User: The target is a GntR family transcriptional regulator from Bacillota, possibly just one domain of it. Where does this minibinder sit?

Target: MISLTPELDKQSEIPLYQQLFAYLKGQIELGMLHENDRLPSIRQLSVYLSVSKNTVESAYQQLLAEGYIQSRLRSGLYVMLLISLRGLRRKSRPDQKSS

Starting binder: SGDDDNESNFILFMMIMFLAQMLKRAEDPEGRRAIRRAERRLERAVRRGASRREMRRLMRRVYRELKRMLRRVRRRRAQ

Reply: It lies across the target's N-terminal stretch, the helices bearing Y23 and Y48, and the loop from G31 to P40. Every structure and binding effect here is a computational prediction, not a measurement.

User: Trial 1 edits the binder's second helix: A38G and E43Q. A38 grazes target L4, and E43 rests on target I2. Would this be a predicted step backward?

Reply: No, more like standing still, so the start remains the incumbent. G38 still grazes L4. Q43 adds target M1 and a hydrogen bond to I2's backbone, without evident benefit.

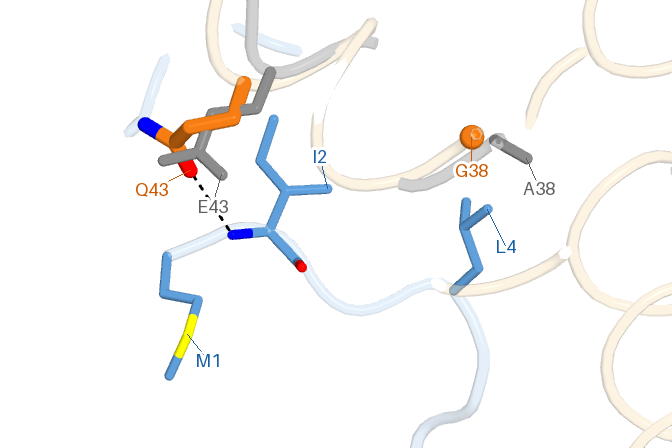
E43Q and A38G near target M1, I2 and L4, with old side chains gray, new ones orange and target residues blue. Here and below, any dashes link polar atoms that lie close in one sampled model; the discussion ignores those that don't recur across predictions.

User: Next come S8E, E39I and R52Q. S8 and E39 hydrogen-bond to the backbones of target R38 and L4 respectively, and R52 forms a salt bridge with target D37. Is predicted binding better, or not?

Reply: Not. It's far worse, with no reliable placement of the binder. Isoleucine's side chain cannot hydrogen-bond and glutamine has no charge, so losing several polar anchors together may be responsible.

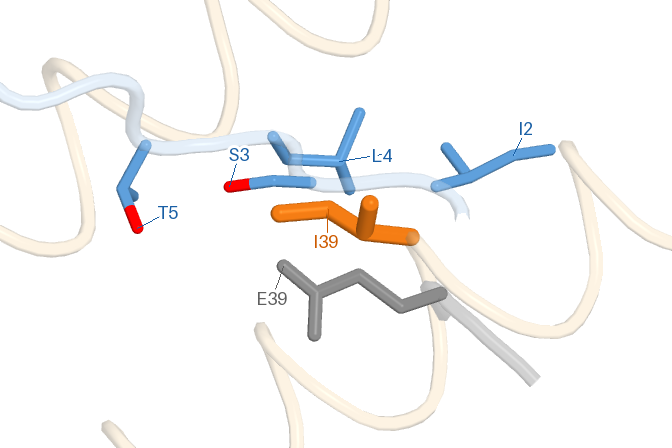
E39I overlaid on the incumbent's pose, beside target I2, S3, L4 and T5.

User: Now F10Y, F18R and L42F. F10 nestles among target L24, L33, L39, P40 and V79, F18 meets target Y48, and L42 meets target L4. Is the variant modelled as stronger or weaker than the incumbent?

Reply: Much weaker, and its position is uncertain. Tyrosine's hydroxyl may suit that greasy pocket poorly, though either companion edit could contribute.

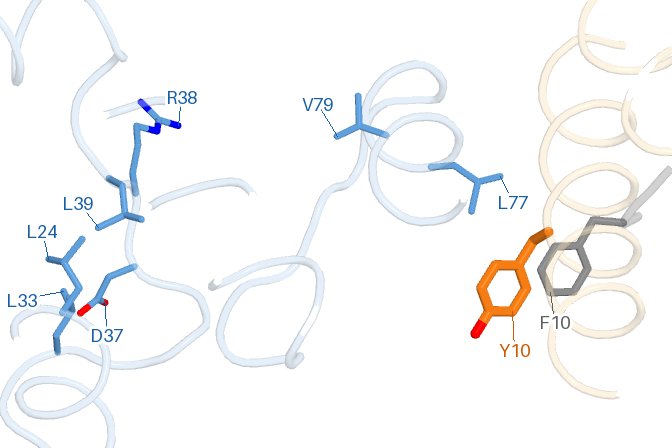
F10Y among target L24, L33, L39 and V79.

User: Take F10S, I11V and A20Q, all in the first helix. F10 fills that pocket, I11 leans on target P40, and A20 on target L4. Is this bad news for predicted binding?

Reply: Yes, binding suffers badly, and no trustworthy complex emerges. Serine would leave the pocket largely empty, and glutamine might crowd L4.

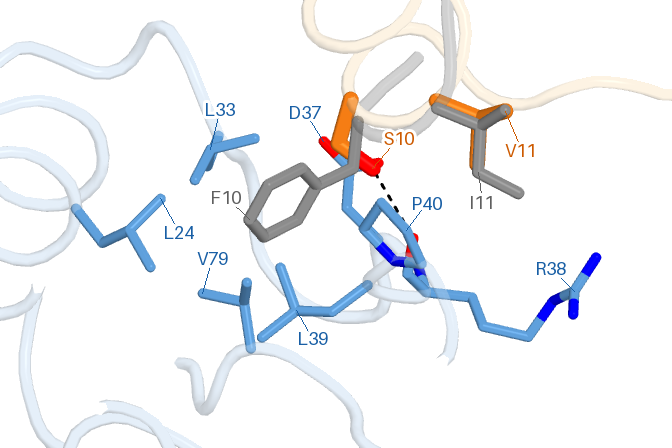
F10S and I11V near target L24, L33, L39 and P40.

User: What about D5P and M15R? D5, in a loop, has no lasting contact, while M15 lies against target Y48. Does the modelled variant hold on more tightly?

Reply: Seemingly not; its grip stays similar, and neither edit is kept. P5 stays clear and R15 only brushes Y48, suggesting that methionine's contact contributes little.

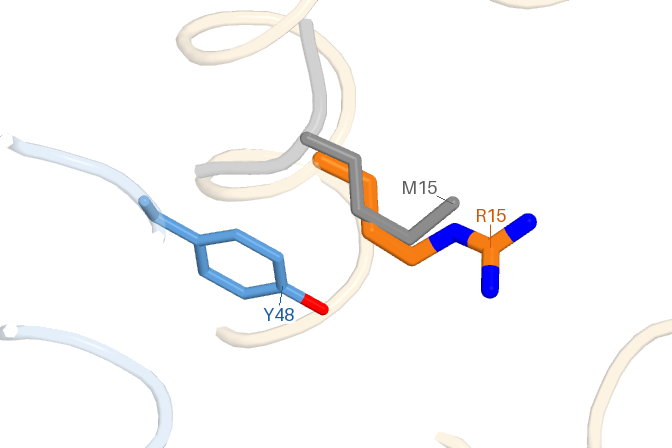
M15R beside target Y48.

User: Next are S8Y, F13L and E39F. S8 and E39 make their backbone hydrogen bonds, and F13 touches target L4, Y23, Q27, M32 and L33. Claim: this variant is predicted to beat the incumbent. Agree or disagree?

Reply: Disagree; it binds far worse in the prediction, with no dependable arrangement. Positions 8 and 39 are again changed together, so their hydrogen bonds may matter, but F13's ring is gone too.

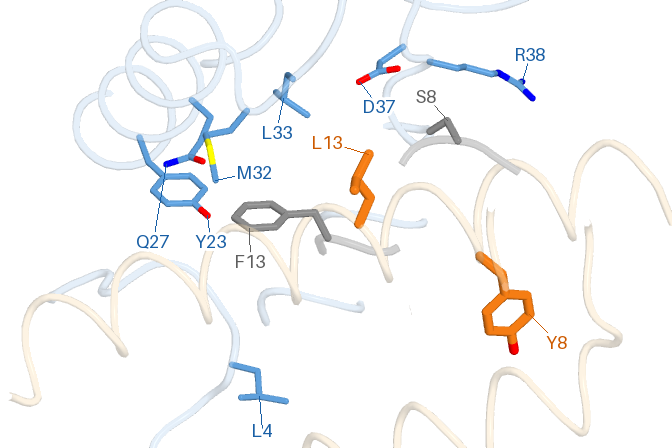
F13L and S8Y near target Y23, Q27, M32 and R38.

User: F10T and F13V replace the rings in the pocket and against target Y23 and M32. Would that be a predicted step backward?

Reply: Yes, binding worsens. T10 retains only target L33 and L39, and V13 scarcely reaches M32. Binder I11 and M55 lose contacts too, although Q21 gains a hydrogen bond to target P6's backbone. These short side chains probably cannot cover the hydrophobic surface the rings did.

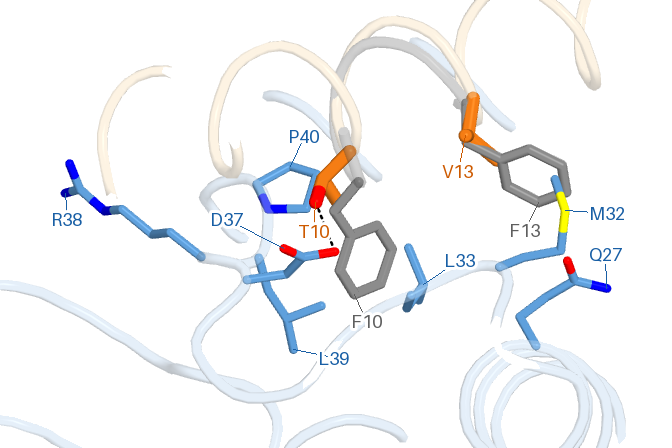
F10T and F13V near target M32, L33 and L39.

User: Consider M15Q, E43Q and A50V. M15 touches target Y48, E43 touches target I2, and A50 skims target H34. Is predicted binding better, or not?

Reply: Not better; about unchanged, so the incumbent stays. Q15 hydrogen-bonds to Y48, Q43 again bonds to I2's backbone, and V50 still skims H34. Exposed hydrogen bonds may gain little because water serves about as well.

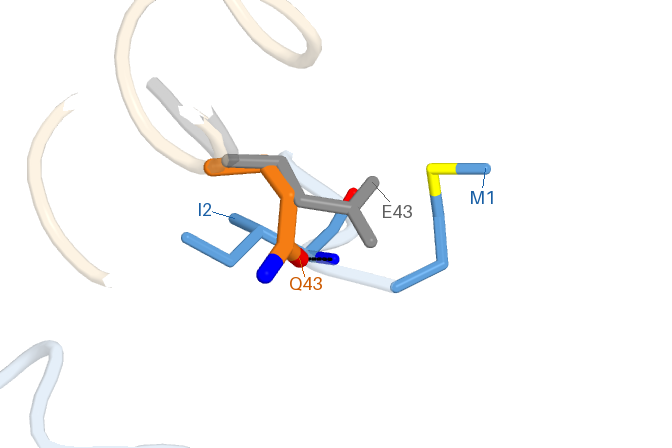
E43Q beside target M1 and I2.

User: Now I11E and M14A, in the first helix. I11 rests on target P40, and M14 on target P40, L45 and Y48. Is this modelled as stronger or weaker than the incumbent?

Reply: Much stronger, and it becomes the incumbent. E11 keeps P40 and forms a salt bridge with target R38, while binder N6 gains a backbone hydrogen bond to R38. A14 keeps P40 and Y48 but gives up L45. Charge pairing and a less crowded fit could both help; neither edit is tested alone.

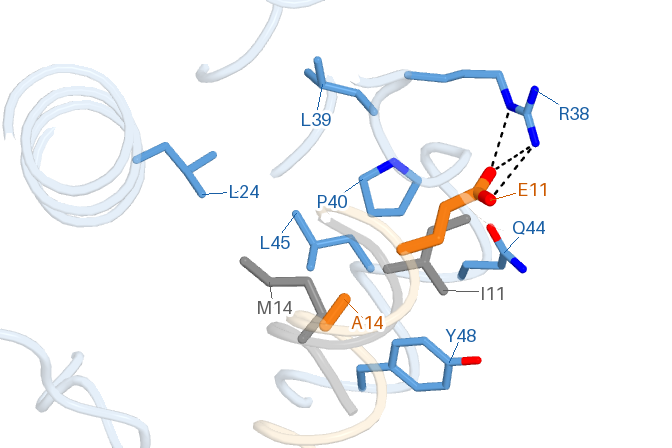
M14A and I11E near target R38, P40, L45 and Y48.

User: Then S8E and F10D. S8 touches target D37 and bonds to R38's backbone, and F10 occupies its pocket. Is this bad news for predicted binding?

Reply: Yes, binding suffers severely, and the binder finds no convincing position. Burying aspartate among hydrophobic residues is probably costly, and target D37 may repel E8.

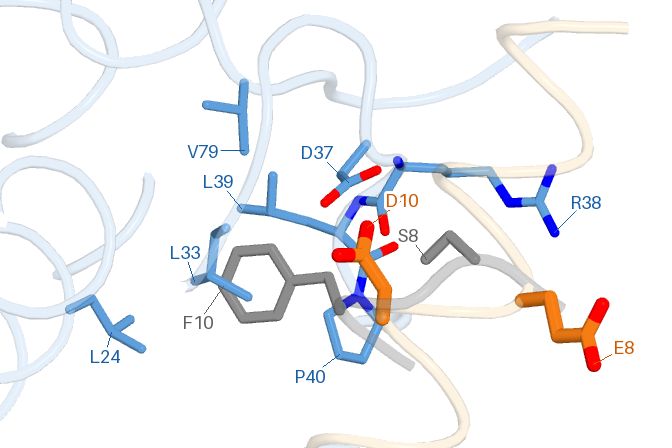
F10D and S8E overlaid on the incumbent's pose, near target L33, D37, R38 and L39.

User: Next, N6R and L58A. N6 has that backbone hydrogen bond to target R38, and L58, in the third helix, makes no regular target contact. Does the modelled variant hold on more tightly?

Reply: Seemingly yes, and both edits carry forward. R6 only grazes R38 here, A58 stays off the target, and binder F13, L42 and V46 each shed a contact. The contacts don't explain this gain.

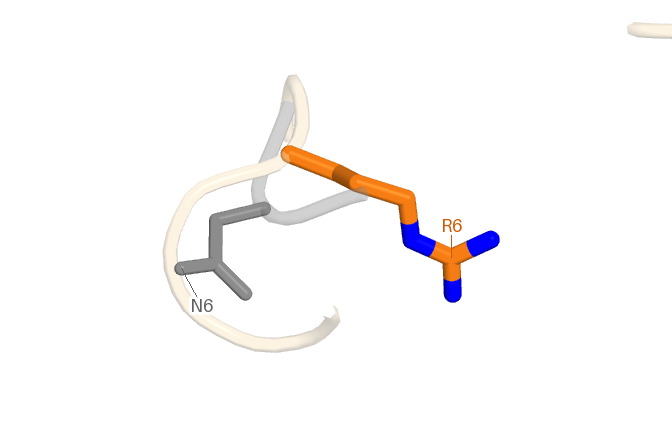
N6R, with no target residue close enough to be drawn.

User: Now M15R, F18P and A38G. M15 and F18 both lie against target Y48, and A38 brushes target L4. Claim: this variant is predicted to beat the incumbent. Agree or disagree?

Reply: Agree, it is expected to bind better and takes over. R15 and P18 both meet Y48, and G38 still brushes L4. Binder F10 gains target I28 and L42 gains target I2, while M17 loses target L4 and R25 its hydrogen bond to target S50. M15R and A38G appeared in neutral variants earlier, which hints at proline reshaping the first helix, though nothing isolates it.

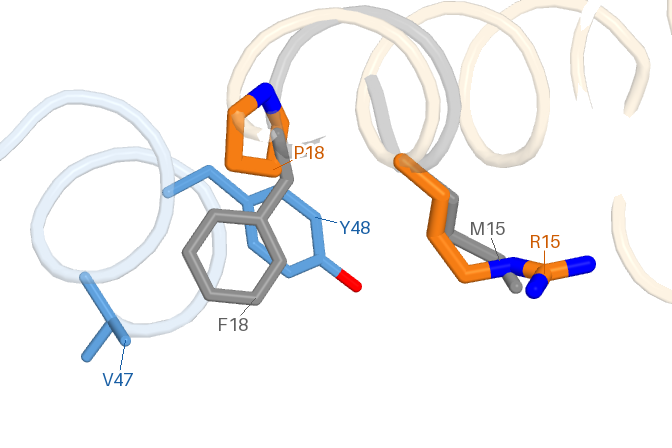
F18P and M15R beside target V47 and Y48.

User: How about D3G, Q21M and M55A? D3 has no persistent contact, Q21 skims target T5, P6, Y48 and L49, and M55 rests on target M32. Would this be a predicted step backward?

Reply: No, it's about level, and the incumbent stays. G3 remains clear, M21 settles against L49, and A55 trades M32 for a faint touch of target H34. Binder F13 swaps target Y23 for L33. The hydrophobic gains and losses may cancel.

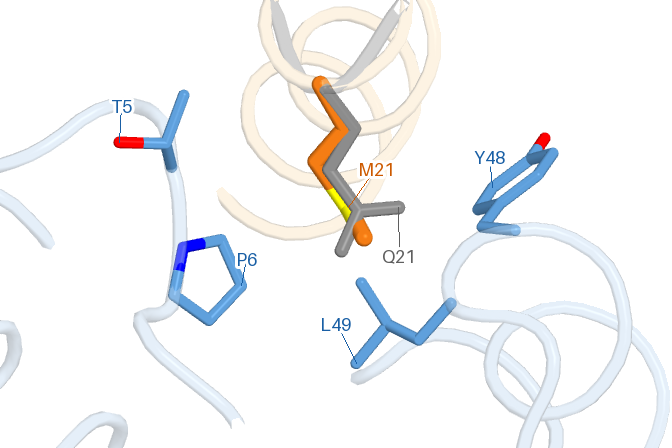
Q21M near target T5, P6, Y48 and L49.

User: Take R6Y, E11W and M55E. In the incumbent, R6 makes a backbone hydrogen bond to target R38, E11 pairs with R38 and touches P40, and M55 meets target M32. Is predicted binding better, or not?

Reply: Not. It's far worse, and the binder shifts. Y6 hardly reaches R38, W11 has no stable contact, and binder S8 loses target D37 and R38. E55 hydrogen-bonds to target H34 and binder F13 gains contacts, but these apparently cannot replace the hold around R38.

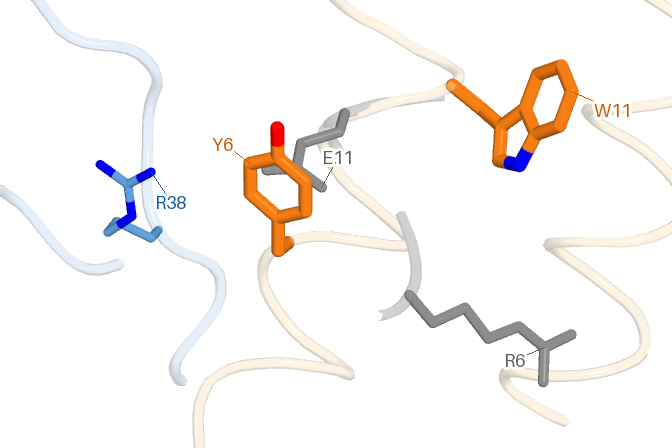
E11W and R6Y beside target R38, with the old binder overlaid on the new pose.

User: Next are D4E, E11D and A50E. D4 makes no consistent contact, E11 engages target R38 and P40, and A50 has a backbone hydrogen bond to target H34. Is this modelled as stronger or weaker than the incumbent?

Reply: Weaker. D11 keeps the salt bridge but loses P40, E50 merely skims H34, and E4 stays clear. Glutamate's extra length may matter at 11, though the lost bond at 50 could also explain it.

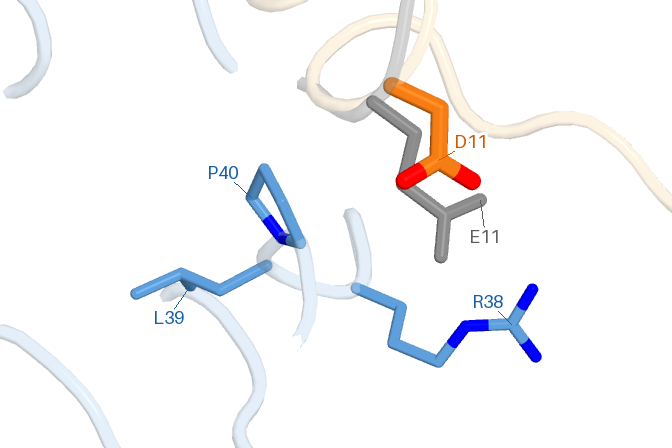
E11D near target R38, L39 and P40.

User: Now R15K, Q21R and R47K. R15 leans on target Y48, Q21 lightly touches target T5, P6, Y48 and L49, and R47 has no lasting contact. Is this bad news for predicted binding?

Reply: No, it's neutral news, and the incumbent stays. K15 keeps Y48, K47 stays clear, and R21 hydrogen-bonds to target S50. Binder M17 and A20 gain target T5, while E11 loses target P40, perhaps an even trade.

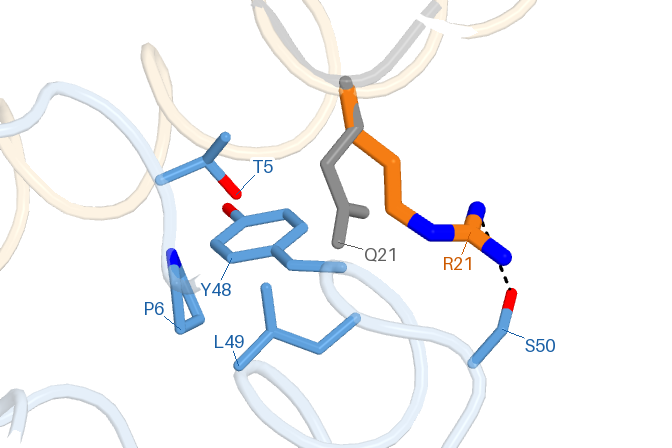
Q21R near target Y48, L49 and S50.

User: Which design is best overall, and what does this target want?

Reply: The trial 12 design, predicted to bind far better than the start, carries N6R, I11E, M14A, M15R, F18P, A38G and L58A.

Final binder: SGDDDRESNFELFARIMPLAQMLKRAEDPEGRRAIRRGERRLERAVRRGASRREMRRAMRRVYRELKRMLRRVRRRRAQ

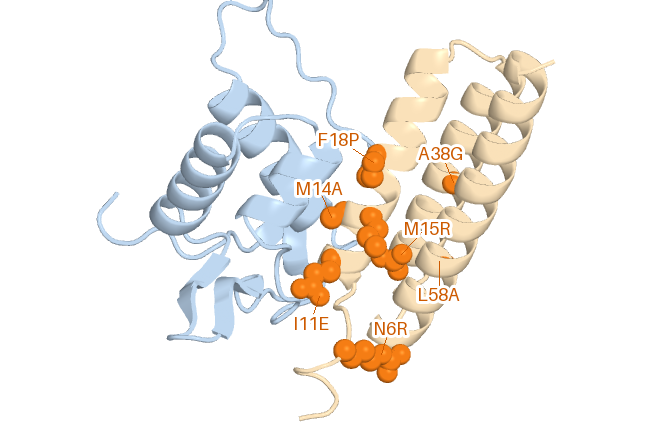
The final complex, with the target pale blue, the binder pale orange and side chains that differ from the start as orange spheres.

The predictions favor phenylalanine at binder 10, in the pocket lined by target L24, I28, L33, L39, P40 and V79, and at 13, against target Y23 and M32. Beside this core they favor glutamate at 11, reaching both target R38 and P40, together with alanine at 14. They also favor keeping binder S8 and E39 for hydrogen bonds to the target's backbone, and R52 opposite target D37, though all this evidence comes from combined edits.

Binder positions 15, 21 and 43 appear tolerant, and extra hydrogen bonds there bring no clear predicted gain. The changes to avoid, on these predictions, are polar or small residues at 10, smaller ones at 13, and anything that loosens the hold on target R38.